A binder for this site on the tetratricopeptide repeat protein of Flavobacterium sp. LM5 has to satisfy mixed chemistry. The helices expose aromatic and aliphatic side chains that need cover, interspersed with charges of both signs, beside a loop with backbone groups available for hydrogen bonding.

Target: MIQKLKYLLLLFFANSFLLFSATQSIDSISIYQEWSNYNTKINNYSKSVHFAKKALKYSQLSKNIEAQIEQNFLVGKLYFDLKNFTEASAYFEQSLQLSLGKASDLEK

Starting design, a nanobody: EVQLQASGGGLVQAGGSLRLSCAASRSISSFAAVGWYRQAPGKQRELVASIAIDGDTYYPDSVKGRFAISRDNAENTVYLQMNSLKPEDTAVYYCNTRYSARNQFWGQGTQVTVSS

Co-folded model of the target and the binder:
């Protein structure tokens, strides 16, 4: 009796943990984009770049190709507005390469 | 639904300190960010402190070095330590939690009044 109850409770906690983890929705990309945008408005470019790169990091961790294309472009645009054309070009190129890889996959 | 209860406001002399608390009805470790905003009469609501899920903090320059945000995930509580208070810090302070920039929740405000 007690052994069966322990087993059922363990299965219940395991299933609840998996369902709880699967239903959580966290969008850290949007939070760091907002912090980056705010710092751009107040001309704090050091923090603006820092948070834009954090948003890019989370897009890469999510393995979402559309998000990675967008975040690379946004980091590139930020560097372009700052007249750092070397960095801007690198991020724009990465965004383009991801876009071309996605289009190539769809053509299969 | 997320419910947030802010407390700890009051009247304090310039140069003094206050600690605000915000208790959440859900685990705060499940939000992308938690933070504090303030609004003085006739002004727009402004961010004064935020802490992201990975522990990064953000402060505007007007409060940097004077205010410190922290959280206690076990108590589902977010804190704002306010030091070296100035009359311009007088405002209603609101806590905020967010799953994203657009999916967010606000607590009731707590009044902070700093007299000279």
């Amino acid at each position: 009796m007690i052994q069966k109850l322990k087993y059922l409770l363990l299965l219940f906690f395991a299933n609840s943990f998996l369902l709880f983890s699967a239903t959580q929705s966290i969008d850290s990309i949007s939070i760091y984009q907002e912090w980056s945008n705010y710092n751009t408005k107040i001309n704090n470019y050091s923090k603006s770049v820092h948070f834009a790169k954090k948003a890019l990091k989370y897009s890469q961790l999510s393995k979402n190709i559309e998000a990675q294309i967008e975040q690379n472009f946004l980091v590139g645009k930020l560097y372009f507005d700052l007249k750092n054309f070397t960095e801007a070009s690198a991020y724009f190129e990465q965004s383009l390469q991801l876009s071309l890889g996605k289009a190539s996959d769809l053509e299969k | 639904e997320v419910q947030l209860q802010a407390s700890g406001g009051g009247l304090v002399q310039a140069g003094g300190s206050l600690r605000l608390s915000c208790a959440a009805s859900r685990s705060i470790s499940s939000f992308a960010a938690v933070g504090w905003y303030r609004q003085a009469p006739g002004k727009q609501r402004e961010l004064v402190a935020s802490i992201a899920i990975d522990g990064d903090t953000y402060y505007p320059d007007s409060v940097k070095g004077r205010f410190a945000i922290s959280r206690d995930n076990a108590e589902n509580t977010v804190y704002l330590q306010m030091n070296s208070l100035k009359p311009e810090d007088t405002a209603v302070y609101y806590c905020n939690t967010r799953y994203s920039a657009r999916n967010q929740f606000w607590g009731q405000g707590t009044q902070v009044t700093v007299s000279s």

Residues are numbered sequentially along each chain, not by an antibody scheme. All structures, and all judgments of whether a mutation helps, hurts or leaves binding unchanged, are computed rather than measured.

## Y99H

With Y99H in CDR3, the binder is predicted to underperform the starting design. The tyrosine's backbone hydrogen-bonds to that of target D27. Histidine could in principle do the same, yet the variant cannot be placed reliably, suggesting that the side chain also matters.

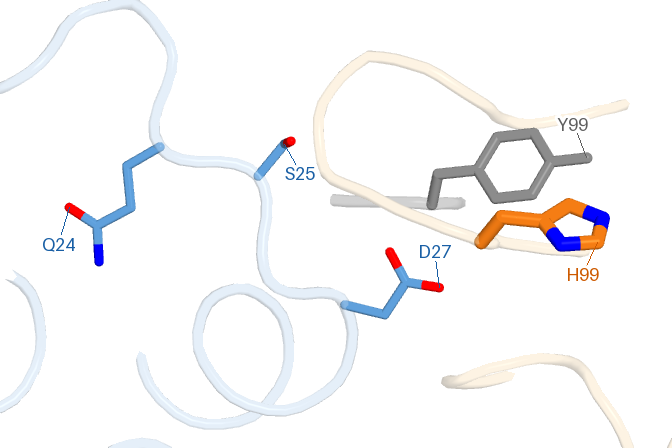
Y99H near target Q24, S25 and D27, with the old side chain gray, the new one orange and target residues blue. These views use one predicted model apiece and draw its polar contacts as dashes; the text goes by what most predictions agree on, which may be fewer bonds.

## S30Q

The S30Q variant's engagement with the target likely remains steady. Serine and glutamine at this CDR1 position both just graze target I26, so the extra length appears to add little. The starting design remains the current lead.

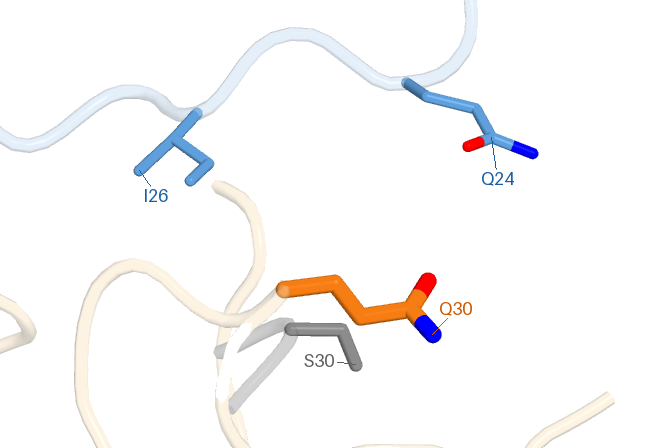
S30Q near target Q24 and I26.

## A32F

Owing to A32F in CDR1, the complex is expected to weaken. The alanine lightly brushes target I26, D27, S28 and I31. Phenylalanine leaves no dependable pose, perhaps because the gap cannot hold a ring.

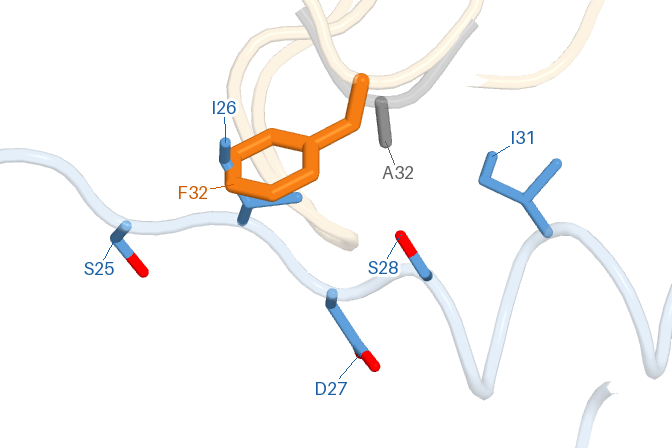
A32F laid onto the earlier pose, near target I26, D27, S28 and I31.

## R98K and R102S

Predicted binding after R98K and R102S, both in CDR3, is far better than that of the current lead, and both carry forward. Lysine keeps arginine's contact with target I31 and its salt bridge to E34, while position 102 has no lasting contact either way. Binder A32 now settles against target I31, and binder A101 against E34. The loop may sit closer, but neither mutation can be credited alone.

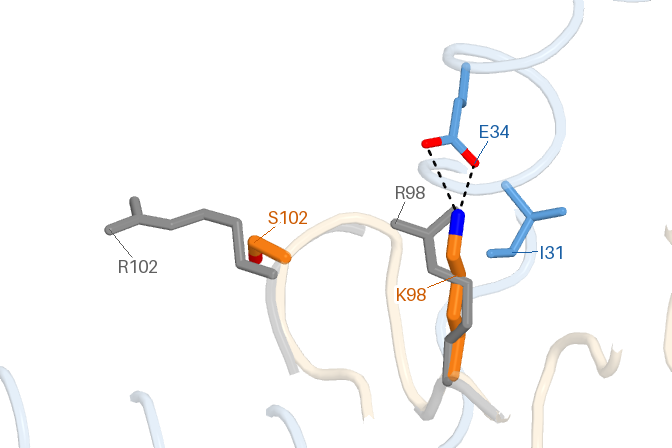
R98K and R102S near target I31 and E34, with the old binder laid onto the new pose.

## A33E and K98R

The variant combining A33E in CDR1 and K98R in CDR3 is predicted to bind far worse. Both original residues rest against target I31, the lysine also pairs with E34, and the variant has no credible pose. A carboxylate against isoleucine is plausibly costly, though the restored arginine may contribute.

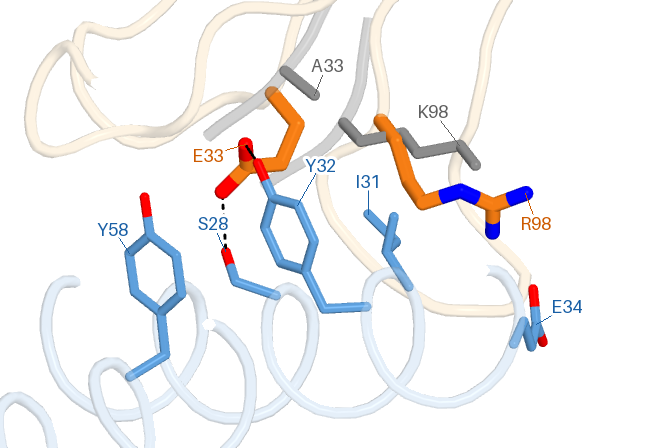
A33E and K98R near target I31, Y32 and E34.

## S50I and D54Y

As long as S50I and D54Y are included in CDR2, the binder is expected to fall far short of the current lead. The serine lies against target W35, and the aspartate hydrogen-bonds to target Y32 and Y58. No reliable complex emerges with the larger pair; crowding or lost hydrogen bonds could be responsible.

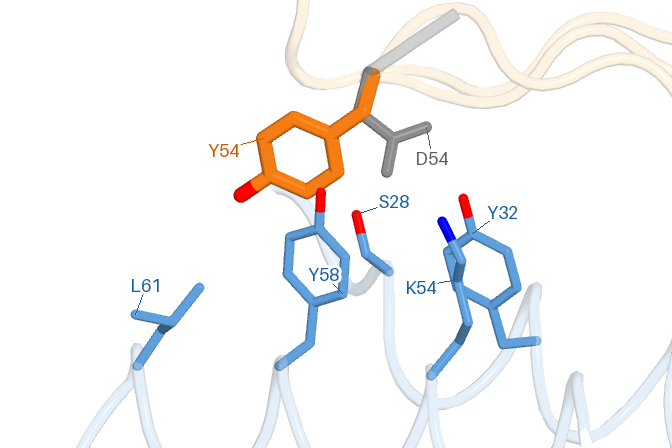
D54Y laid onto the earlier pose, near target Y32, K54 and Y58.

## F31Y and Y99L

With F31Y in CDR1 and Y99L in CDR3, engagement likely fades sharply. Binder F31 has no persistent contact, whereas Y99 leans on target Q24 and holds the D27 backbone. The variant's placement is uncertain. Together with Y99H, this casts suspicion on losing the tyrosine, although F31Y is not cleared.

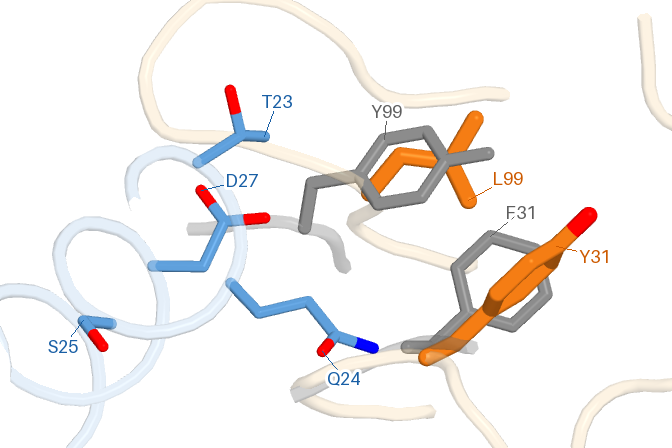
F31Y and Y99L near target Q24, S25 and D27.

## D56E

Owing to D56E in CDR2, the modelled complex strengthens, making this the current lead. Glutamate keeps the salt bridge to target K54, trades a hydrogen bond with Y32 for one with H50, and lies along Y32, F51 and K54. Its extra methylene seems to supply useful reach. Binder A52 and D54 also gain contact with target Y32, while binder Y58 leaves target Y38.

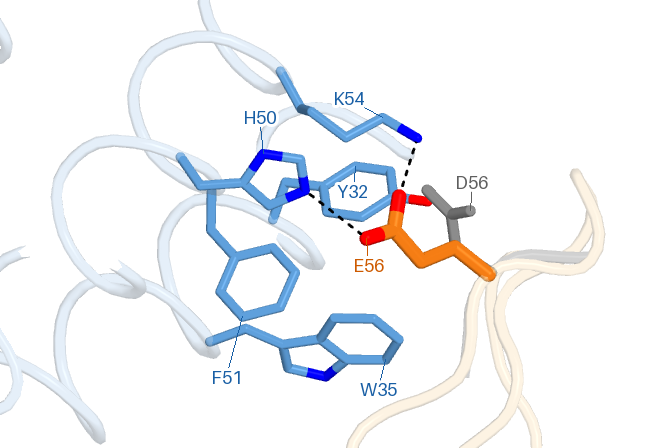
D56E near target Y32, H50, F51 and K54.

## A32V

Predicted binding after A32V in CDR1 is far worse than that of the current lead. The alanine now nestles against target I26 and I31, and valine yields no trustworthy pose. Even a small branched side chain appears too bulky.

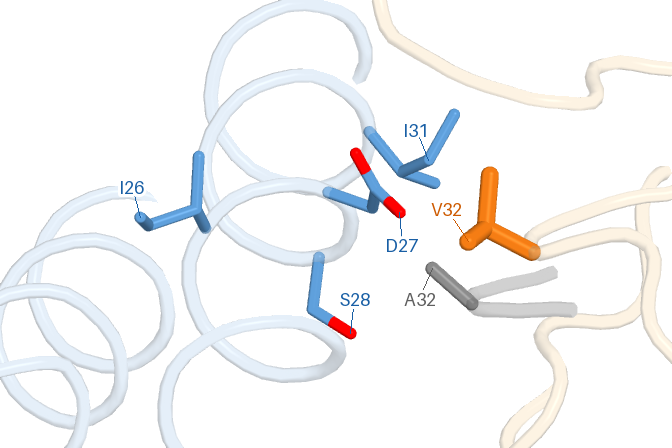
A32V near target I26, D27, S28 and I31.

## S100A

The S100A variant is predicted to bind about the same. Either residue at this CDR3 position rests against target D27, so the hydroxyl seems dispensable. The current lead keeps serine.

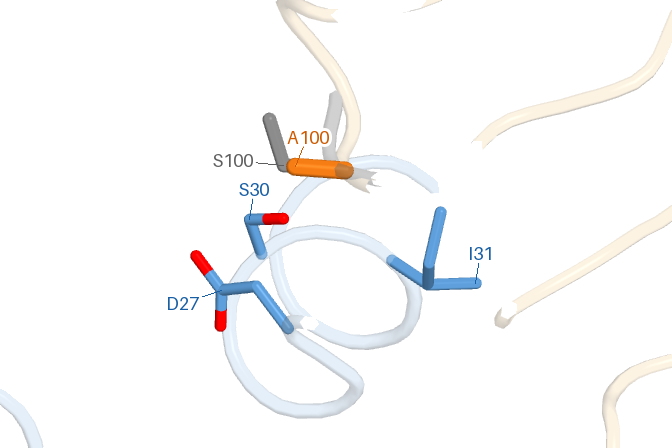
S100A near target D27, S30 and I31.

## N103S

With N103S in CDR3, the binder is expected to track the current lead closely. Neither residue holds a contact with the target. Binder E56 gains contact with target W35 to no evident benefit, and the mutation is not retained.

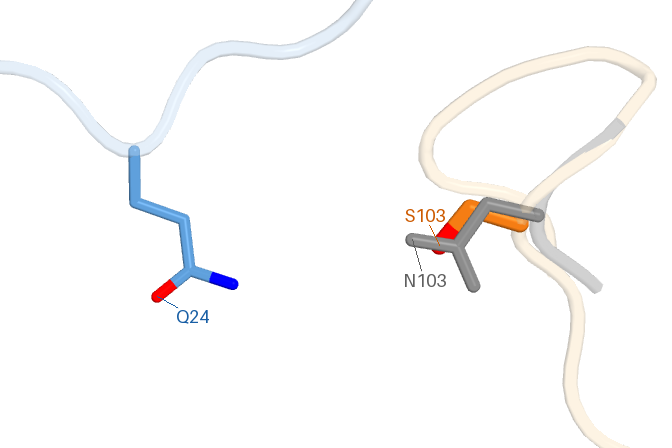
N103S with target Q24.

## F31S and A52S

With F31S in CDR1 and A52S in CDR2, engagement likely drops steeply. Binder F31 only skims target I26, while A52 sits against Y32 and W35. The variant has no convincing pose. A hydroxyl may suit that aromatic patch poorly, or F31 may support its own loop; the pair cannot distinguish these.

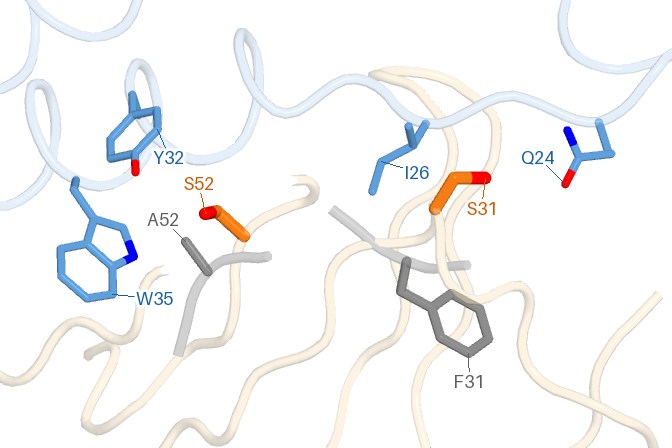
F31S and A52S near target I26, Y32 and W35.

## Y58L

Owing to Y58L in CDR2, the complex is predicted to strengthen, and this becomes the current lead. The binder's tyrosine touches target W35, N39 and F51; leucine touches W35 and Y38. A compact nonpolar side chain may fit better between those rings.

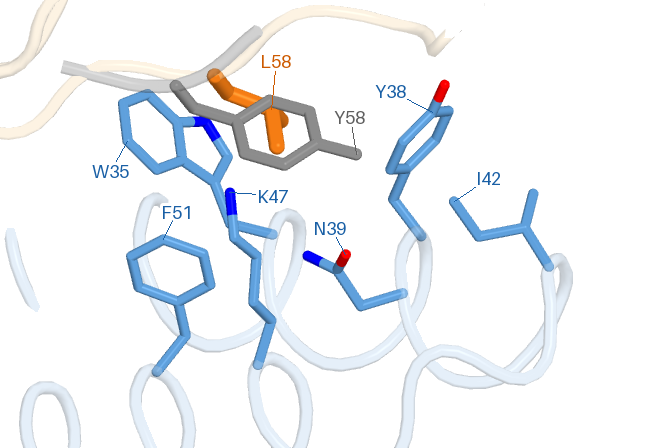
Y58L near target W35, Y38, N39 and F51.

## L58N and S100R

Computed binding after L58N in CDR2 and S100R in CDR3 is worse than that of the current lead. Asparagine stays on target W35, exchanges Y38 for F51 and hydrogen-bonds to N39. Arginine forms a salt bridge with target D27. However, binder Y99 loses its backbone bond to D27, and binder I53 and E56 leave target I26 and F51, respectively. The new polar contacts apparently fail to compensate.

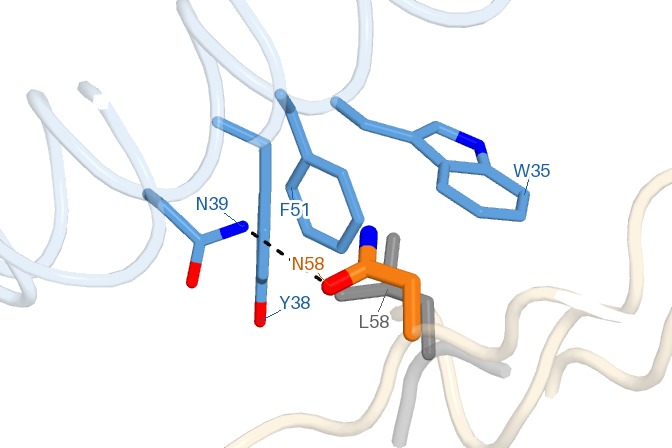
L58N near target W35, Y38, N39 and F51.

## A32I

The A32I variant is predicted to bind far worse. In CDR1, isoleucine keeps contact with target I31 but exchanges I26 for Q24 and D27. Binder I53 loses target I26, and binder Y99 and S100 lose their hold on D27, although A101 gains a backbone hydrogen bond there. As with phenylalanine and valine, excess bulk is the likely cause.

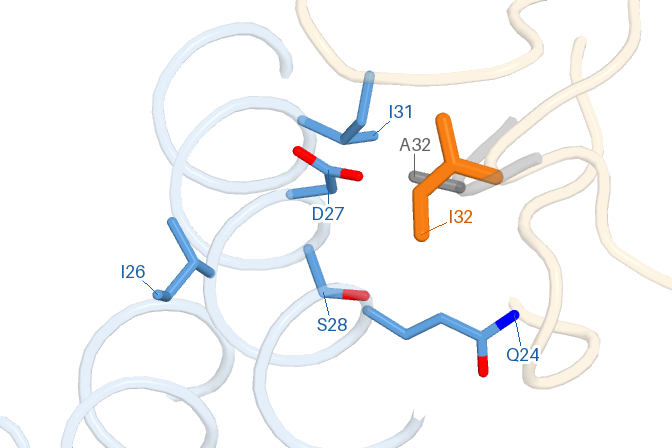
A32I near target Q24, I26, D27 and I31.

## D54K

As long as D54K is included in CDR2, the binder is expected to underperform the current lead. Aspartate hydrogen-bonds to target Y32 and Y58 and forms a salt bridge with target K54. Lysine merely grazes target Y58, probably because it cannot accept those hydrogen bonds and faces a like charge.

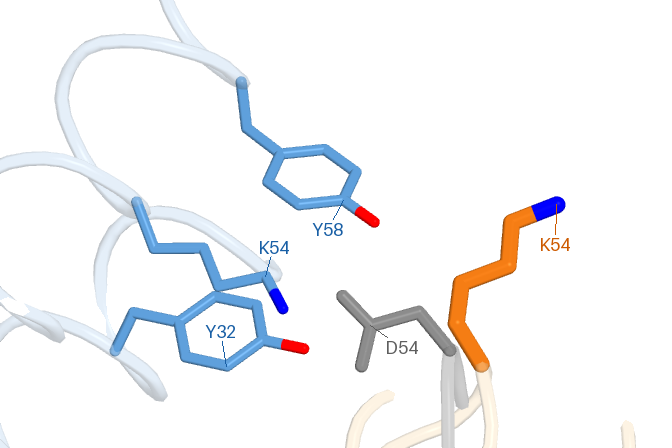
D54K near target Y32, K54 and Y58.

## S100P

The S100P variant's engagement likely falls off sharply. Proline in CDR3 retains only faint contact with target D27, and neighbouring Y99 loses its backbone bond. Binder L47 and I53 also leave target Y38 and I26, respectively. Since alanine is tolerated here, proline's backbone constraint is the probable cause.

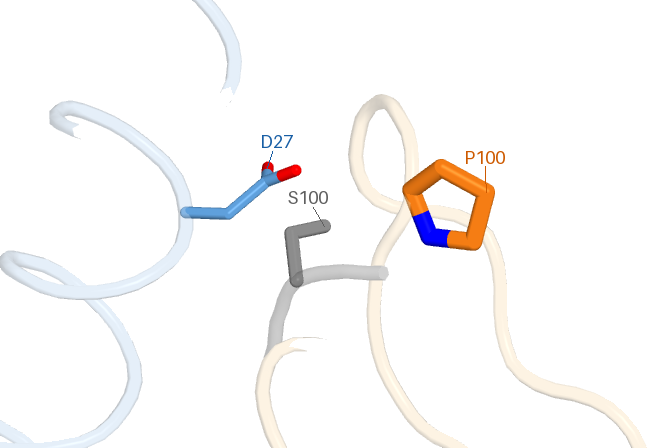
S100P near target D27, with the old binder laid onto the new pose.

## What the target wants

The best design carries D56E, Y58L, R98K and R102S. It has a confidently modelled interface and is predicted to bind far better than the start.

Final design: EVQLQASGGGLVQAGGSLRLSCAASRSISSFAAVGWYRQAPGKQRELVASIAIDGETLYPDSVKGRFAISRDNAENTVYLQMNSLKPEDTAVYYCNTKYSASNQFWGQGTQVTVSS

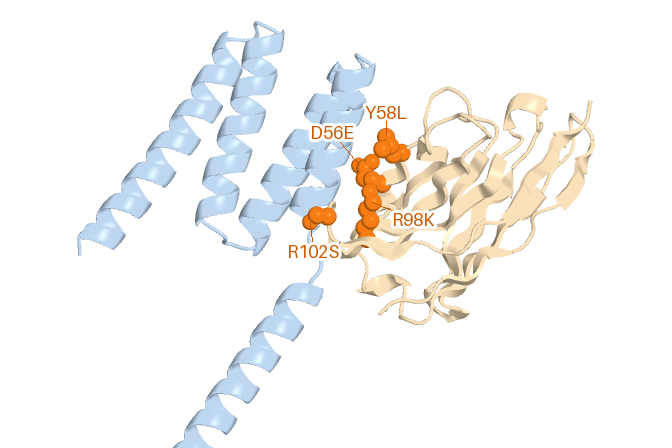
The final complex, with the target pale blue, the binder pale orange and side chains that differ from the start as orange spheres.

In CDR2, the predictions favor acids facing target K54: aspartate at binder position 54, bonded to target Y32 and Y58, and glutamate at 56, reaching target H50. Leucine at binder position 58 suits target W35 and Y38. Binder S50 and A52 fit closely against W35, though neither is tested alone.

Around target I26 and I31, they favor alanine at binder position 32, with A33 alongside. In CDR3, they favor K98 paired with target E34, supported only together with S102. They also favor tyrosine at binder position 99, with its backbone bond to target D27 intact, and serine or alanine at 100. Binder positions 30 and 103 tolerate the polar swaps tried.

The changes to avoid, by these predictions, are added bulk at binder position 32, a positive charge at 54, proline at 100, and new polar contacts that come at the expense of the existing fit.